Designing a minibinder against a Roseospira NIL domain-containing protein

Target sequence: MFDSAAVLDRPSALPDDAPHHAAAPHPGRLICRIEGARDPNLLTRLVSELARRSRVPDHLATAPLECDPSGQWIALTVTLSGPQEAAHLAARIATWPVVWSVRRLDL

Starting binder: PRIAMFEEYFEAFFRQLEALFEAFLRDADGDDDSEETRVIARLFRQLLRQLRDFFRRNRRRGRSSYLTFSFGA

The structures and outcomes below are computed by a structural model and have not been verified by measurement.

1. Problem: How does the binder mutant R2Y/F13W compare with the start, our initial working design? Solution: It ranks far worse. On the binder's first helix, Phe13 lies against target Leu43, Thr44 and Val47. Trp13 hydrogen-bonds to Thr44 but loses Val47, and the binder shifts, perhaps to fit the larger ring. Position 2 makes no lasting contact either way.

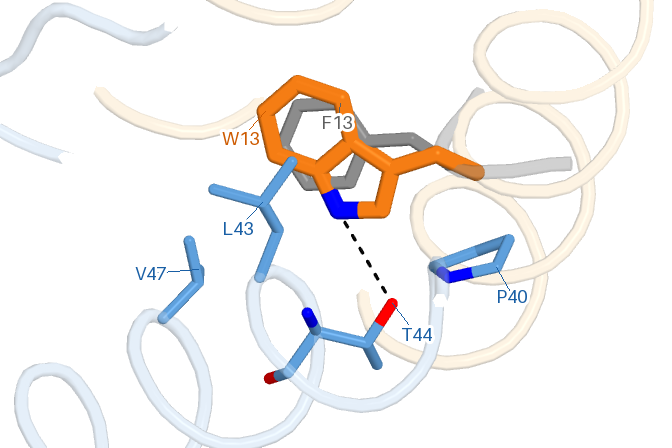
F13W near target Leu43, Thr44 and Val47, with the old binder overlaid on the new pose (old side chain gray, new orange, target blue). Here and below, any dashes link polar atoms that lie close in one sampled model; only those that persist from model to model count as bonds in the text.

2. Problem: What does R2I/Y66W do? Solution: Predicted affinity falls sharply, and the model cannot place the binder reliably. Tyr66, in a binder loop, had rested on target Ala63 and Trp73. Tryptophan may be too bulky there, though the swap at position 2 could contribute.

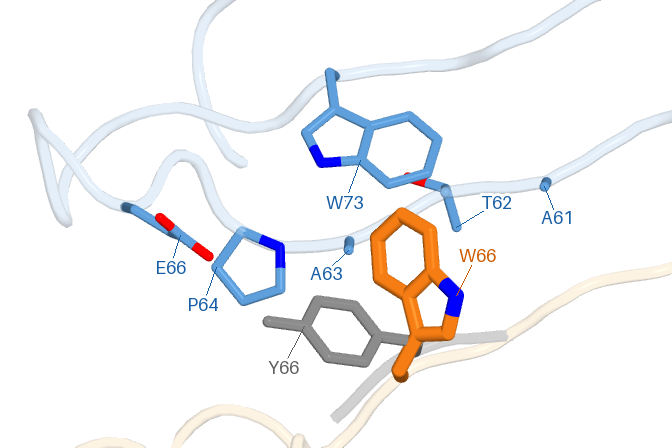
Y66W overlaid on the earlier pose, near target Ala63 and Trp73.

3. Problem: How does F69Y/F71K, on the binder's strand, fare? Solution: It ranks far worse. Tyr69 keeps the backbone pairing with target Leu60 and adds contacts with Val56 and His59. Lys71 leaves target Val56 and Pro57 for a salt bridge and backbone bond with Asp58. These polar gains probably cannot replace Phe71's hydrophobic cover.

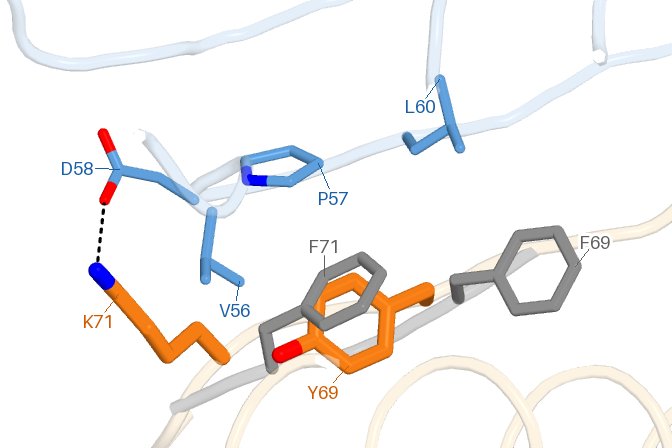
F69Y/F71K beside target Val56, Pro57, Asp58 and Leu60.

4. Problem: What follows from F13E/Q46H? Solution: Predicted affinity drops steeply, with no dependable binding position. Binder Gln46, on the second helix, had no stable contact. The likelier cause is Glu13, since burying a charge against target Leu43 and Val47 would be costly.

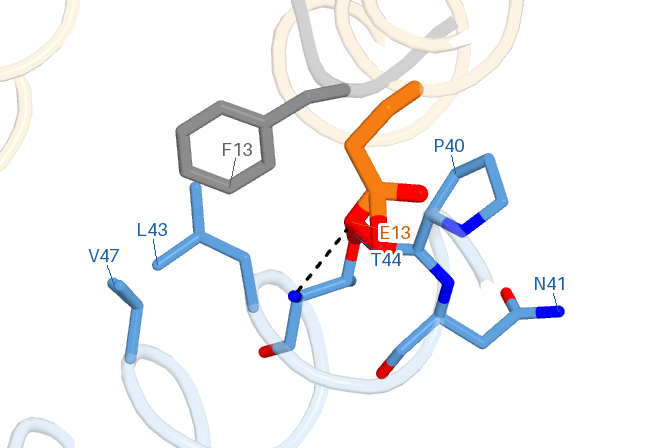
F13E near target Leu43, Thr44 and Val47.

5. Problem: Where does Y9F/F69V rank? Solution: Far below the working design, and its placement is uncertain. Binder Tyr9 lay along target Arg38, Asp39 and Pro40 and hydrogen-bonded to Gln72, which a phenylalanine side chain cannot do. Val69 offers target Leu60 less surface. Either loss could matter.

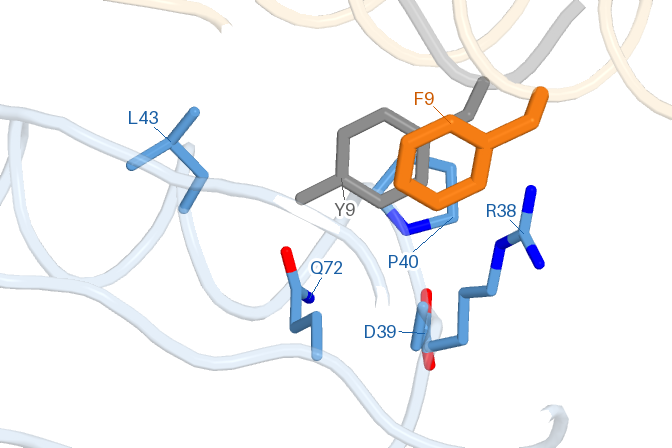
Y9F near target Arg38, Asp39, Pro40 and Gln72.

6. Problem: What is the effect of R2E/Y66L? Solution: Predicted affinity rises, and this mutant becomes the working design. Binder Leu66 meets target Ala63 and Trp73 as tyrosine did, so this surface does not require an aromatic partner. Glu2 stays off the interface. The unchanged contacts do not explain the gain.

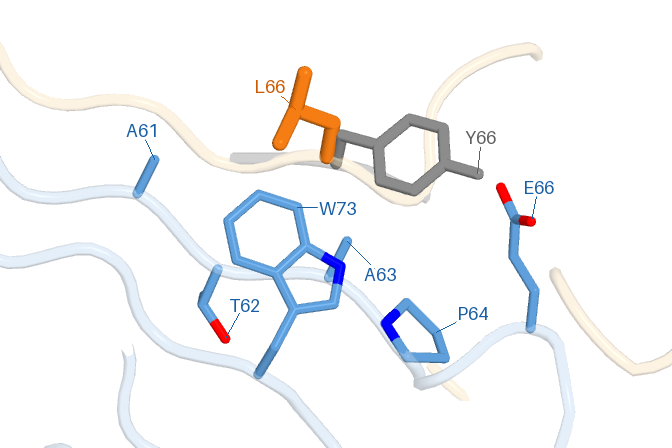
Y66L beside target Ala63 and Trp73.

7. Problem: How does Y9H/R42K perform? Solution: It ranks far worse and yields no trustworthy complex. Binder Arg42, on the second helix, had no persistent contact, so suspicion falls on the smaller His9 at the target's Arg38 to Pro40 stretch, at least with these neighbours.

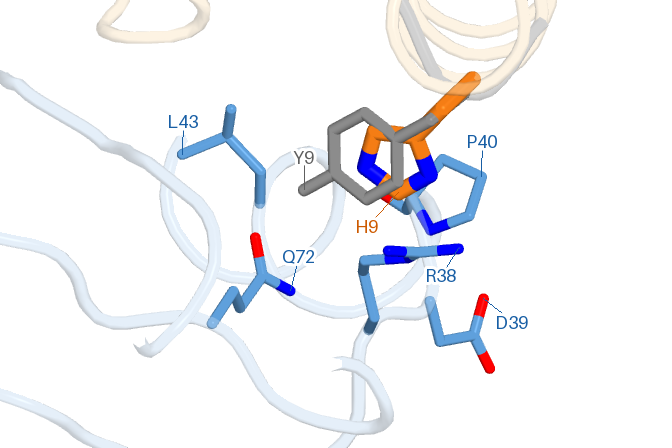
Y9H overlaid on the earlier pose, near target Arg38, Pro40 and Gln72.

8. Problem: What happens with F13I/F69N? Solution: Predicted affinity falls a long way, and the model settles on no convincing arrangement. The binder loses the rings that covered the target's Leu43 to Val47 patch and Leu60. Branched isoleucine and polar asparagine may be poor substitutes, but their effects cannot be separated.

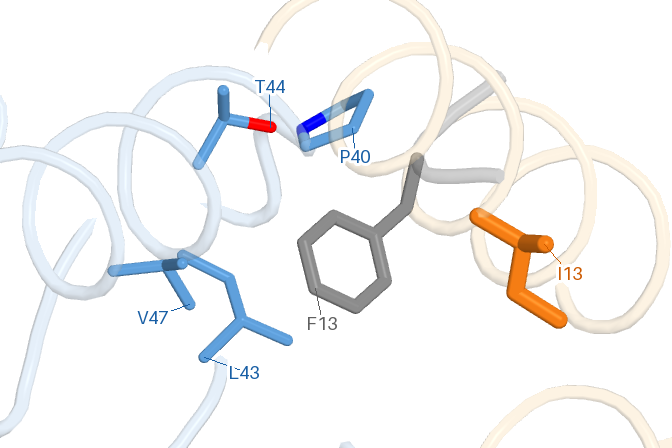
F13I overlaid on the earlier pose, near target Leu43, Thr44 and Val47.

9. Problem: How does R42K/F69I compare? Solution: It ranks worse. Binder Ile69 preserves the backbone bond to target Leu60 but loses the side-chain packing, while Lys42 remains out of contact. The lost packing may contribute, although neither swap is tested alone.

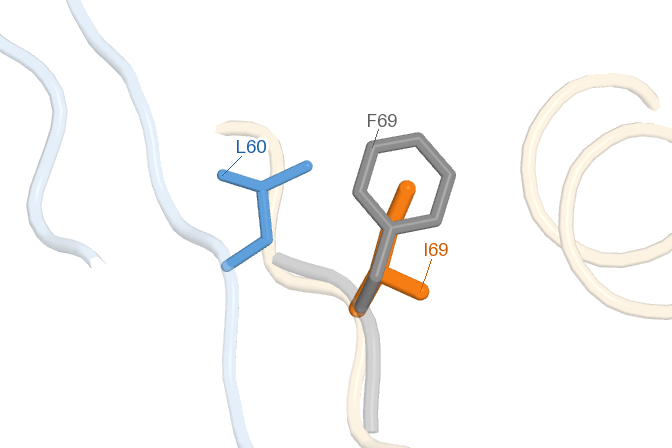
F69I beside target Leu60.

10. Problem: What comes of A12Q/E36R? Solution: The ranking is about level, so neither swap is kept. Binder Gln12 touches target Pro40 as alanine did. Arg36, on the second helix, adds a hydrogen bond to target Ser54, while binder Phe13 slips off Val47. Gain and loss may cancel, or both may be minor.

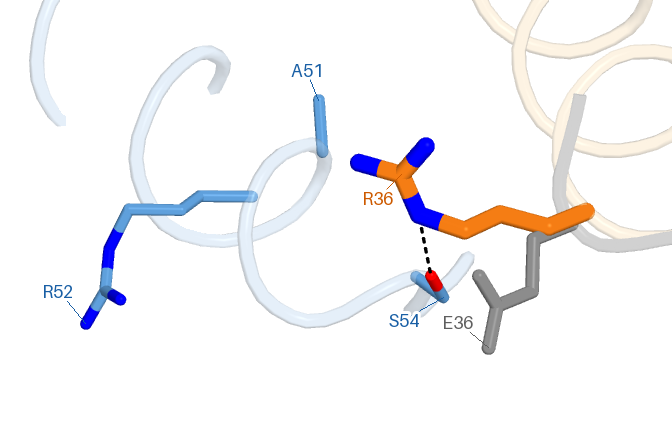
E36R near target Ala51, Arg52 and Ser54.

11. Problem: What does L66K/F71M do? Solution: Predicted affinity falls markedly. Binder Lys66 still meets target Ala63 and Trp73, and Met71 retains Val56 and Pro57 while gaining a backbone bond to Asp58. The contacts leave the fall unexplained; a flexible chain at 71 may simply fit less snugly than a ring.

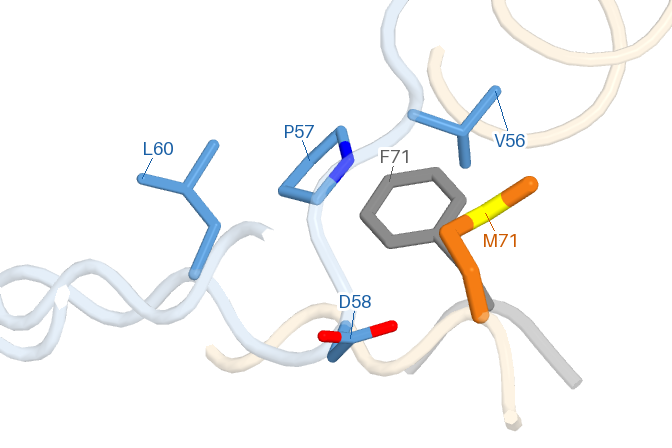
F71M near target Val56, Pro57 and Asp58.

12. Problem: How does F6W/Y9H fare? Solution: It ranks better and is adopted as the working design. On the binder's first helix, Trp6 keeps target Arg38 and Pro64 and trades Ala63 for Gln72. His9 retains Arg38, Asp39, Pro40 and the hydrogen bond to Gln72, though it no longer packs against that glutamine. Since His9 fared badly in mutant 7, the larger Trp6 may fill space that the smaller histidine vacates.

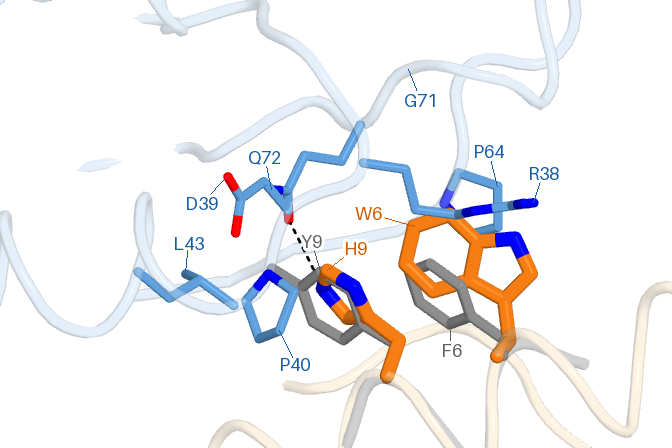
F6W/Y9H near target Arg38, Pro40, Pro64 and Gln72, with the old binder overlaid on the new pose.

13. Problem: What is the outcome of E2K/F71R? Solution: A large fall in predicted affinity. Binder Lys2 makes no lasting contact. Arg71, like lysine before it, abandons target Val56 and Pro57 to pair with Asp58. The binder shifts, Trp6 losing target Pro64 and His9 losing Arg38 and Asp39. Every replacement of Phe71 has accompanied a large fall, suggesting that its ring matters.

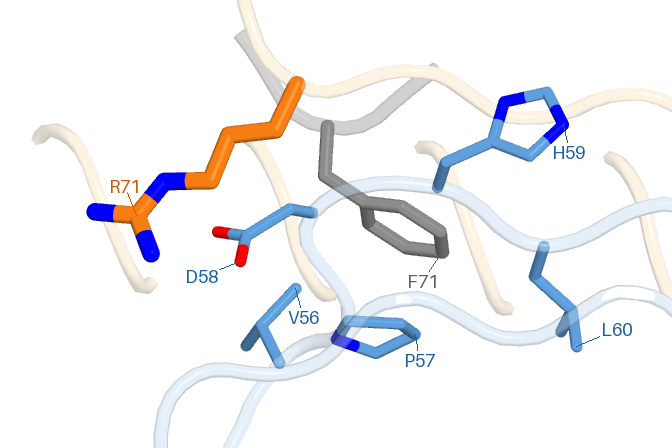
F71R beside target Val56, Pro57 and Asp58.

14. Problem: Where does F44Y/L66Q rank? Solution: About even with the working design, which stays. Tyr44, on the binder's second helix, keeps target Val47 and Ala51, and Gln66 keeps Ala63 and Trp73. Binder Leu20 moves from target Ser48 to Thr44. Both swapped sites seem to accept an uncharged polar group.

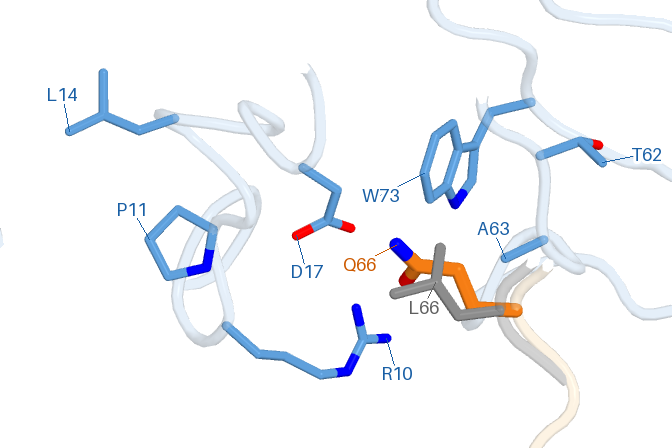
L66Q near target Ala63 and Trp73.

15. Problem: What does T68S/F69I change? Solution: Predicted affinity holds roughly steady, and the swaps are set aside. On the binder's strand, Ser68 exchanges contact with target Ala61 for a hydrogen bond to His59. Ile69 again keeps only its backbone bond to Leu60, and binder Leu66 loses target Ala63. Comparison with mutant 9 suggests that Ile69's cost depends on context.

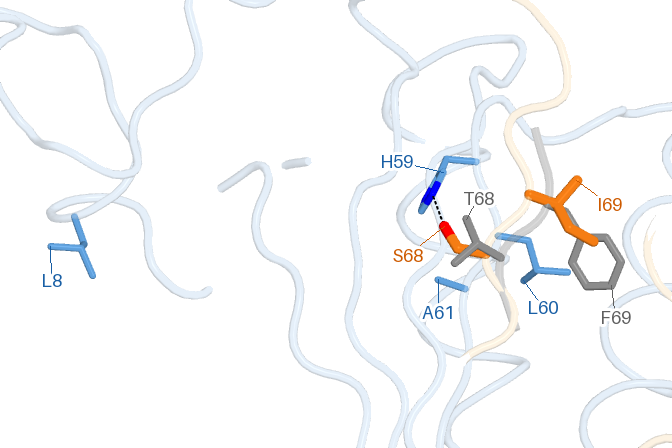
T68S/F69I beside target His59, Leu60 and Ala61.

16. Problem: How does Q16N/S65R perform? Solution: Predicted affinity rises, making this the working design. On the binder's first helix, Asn16 hydrogen-bonds to target Asn41 as well as Thr44, whereas Gln16 in the preceding design reached only Thr44. Binder Leu20 also gains Thr44, while loop residue Arg65 touches target Pro64 as serine did. The shorter amide may suit this polar spot, but Arg65 could share the credit.

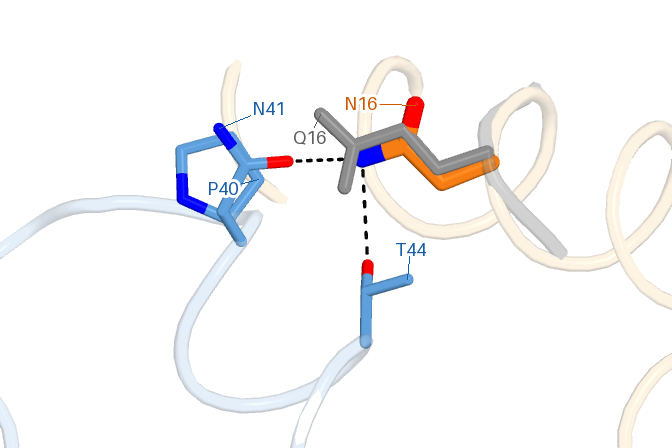
Q16N near target Asn41 and Thr44.

17. Problem: What follows from F24L/S70D? Solution: The ranking hardly moves, and neither swap is retained. Binder Leu24 only grazes target Ala51, and Asp70, like serine, only brushes Asp58. Binder Val39 gains target Arg55 and Phe71 a backbone bond to Asp58, while Leu20 loses Thr44. Both swapped positions appear peripheral.

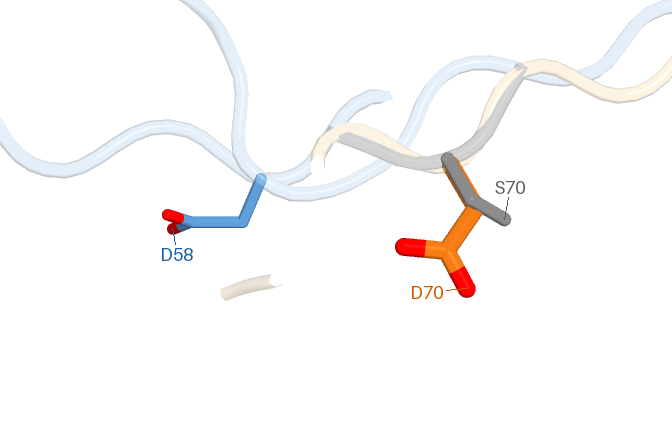
S70D beside target Asp58.

18. Problem: How does E36R/T68S compare? Solution: Predicted affinity is essentially unchanged, so the working design stands. Binder Arg36 and Ser68 replace packing against target Ser54 and Ala61 with hydrogen bonds to Ser54 and His59. Such bonds may gain little over bonds to water.

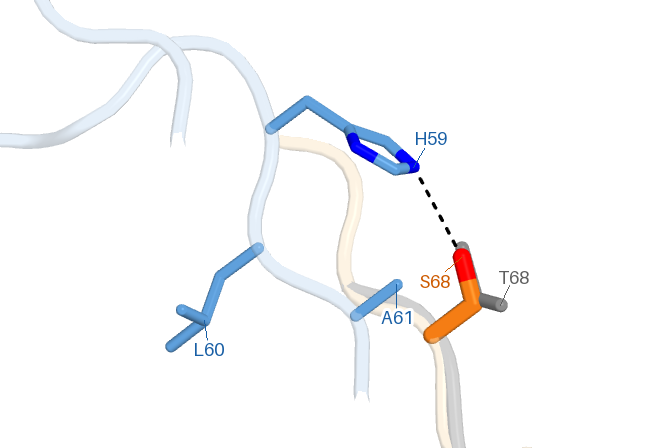
T68S near target His59, Leu60 and Ala61.

19. Problem: What does E36R/S70D do? Solution: It ranks about the same and is not kept. Binder Arg36 again hydrogen-bonds to target Ser54, Asp70 skims Asp58, and Phe71 gains the backbone bond to Asp58. These added bonds bring no evident benefit.

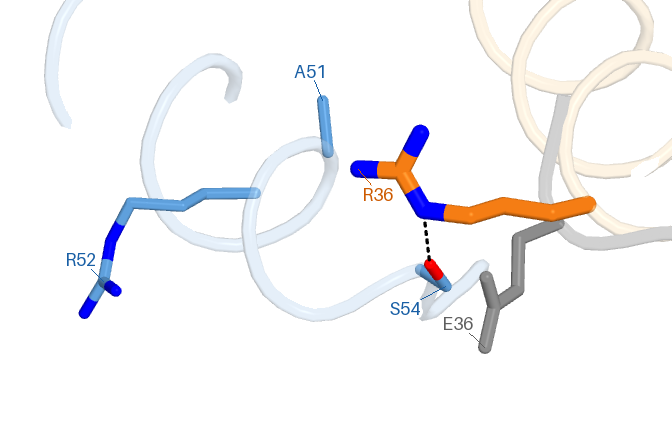
E36R near target Ala51, Arg52 and Ser54.

The best design overall is mutant 16, which carries R2E/F6W/Y9H/Q16N/S65R/Y66L and ranks far better than the start, with a confidently predicted interface.

Final binder: PEIAMWEEHFEAFFRNLEALFEAFLRDADGDDDSEETRVIARLFRQLLRQLRDFFRRNRRRGRSRLLTFSFGA

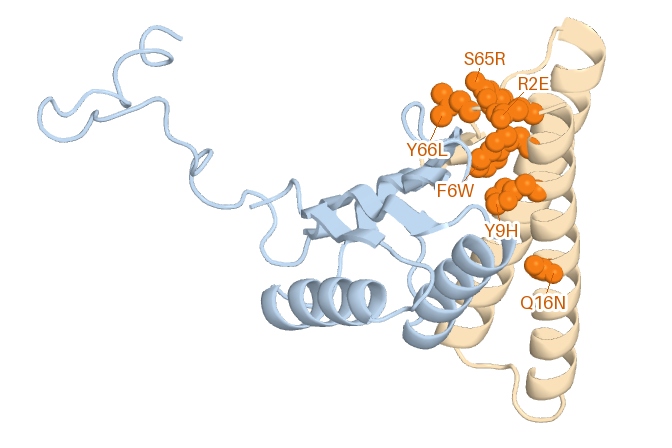
The final complex, target pale blue and binder pale orange, with side chains that differ from the start as orange spheres.

The predictions favor a binder that covers the target's helical face with hydrophobic side chains: Phe13 over Leu43, Thr44 and Val47, supported by binder Leu17, Leu20, Ile40, Leu43, Phe44 and Leu47 around target Val47, Ser48 and Ala51. Beside that face, a short amide at binder position 16 suits target Asn41 and Thr44. Trp6 together with His9 covers the target's Arg38 to Pro40 stretch, with a hydrogen bond to Gln72.

They also favor strand pairing, from binder Leu67 and Phe69 to target Thr62 and Leu60, with Phe71 over Val56 and Pro57. Phenylalanine is the safest choice at 69, and a medium, uncharged residue serves at 66, against target Ala63 and Trp73.

Although every swap came paired, the predictions argue against replacing Phe13 or Phe71, putting tryptophan or lysine at 66, and giving up hydrophobic cover for a salt bridge to target Asp58. Extra hydrogen bonds from binder positions 36 and 68 are expected to add little.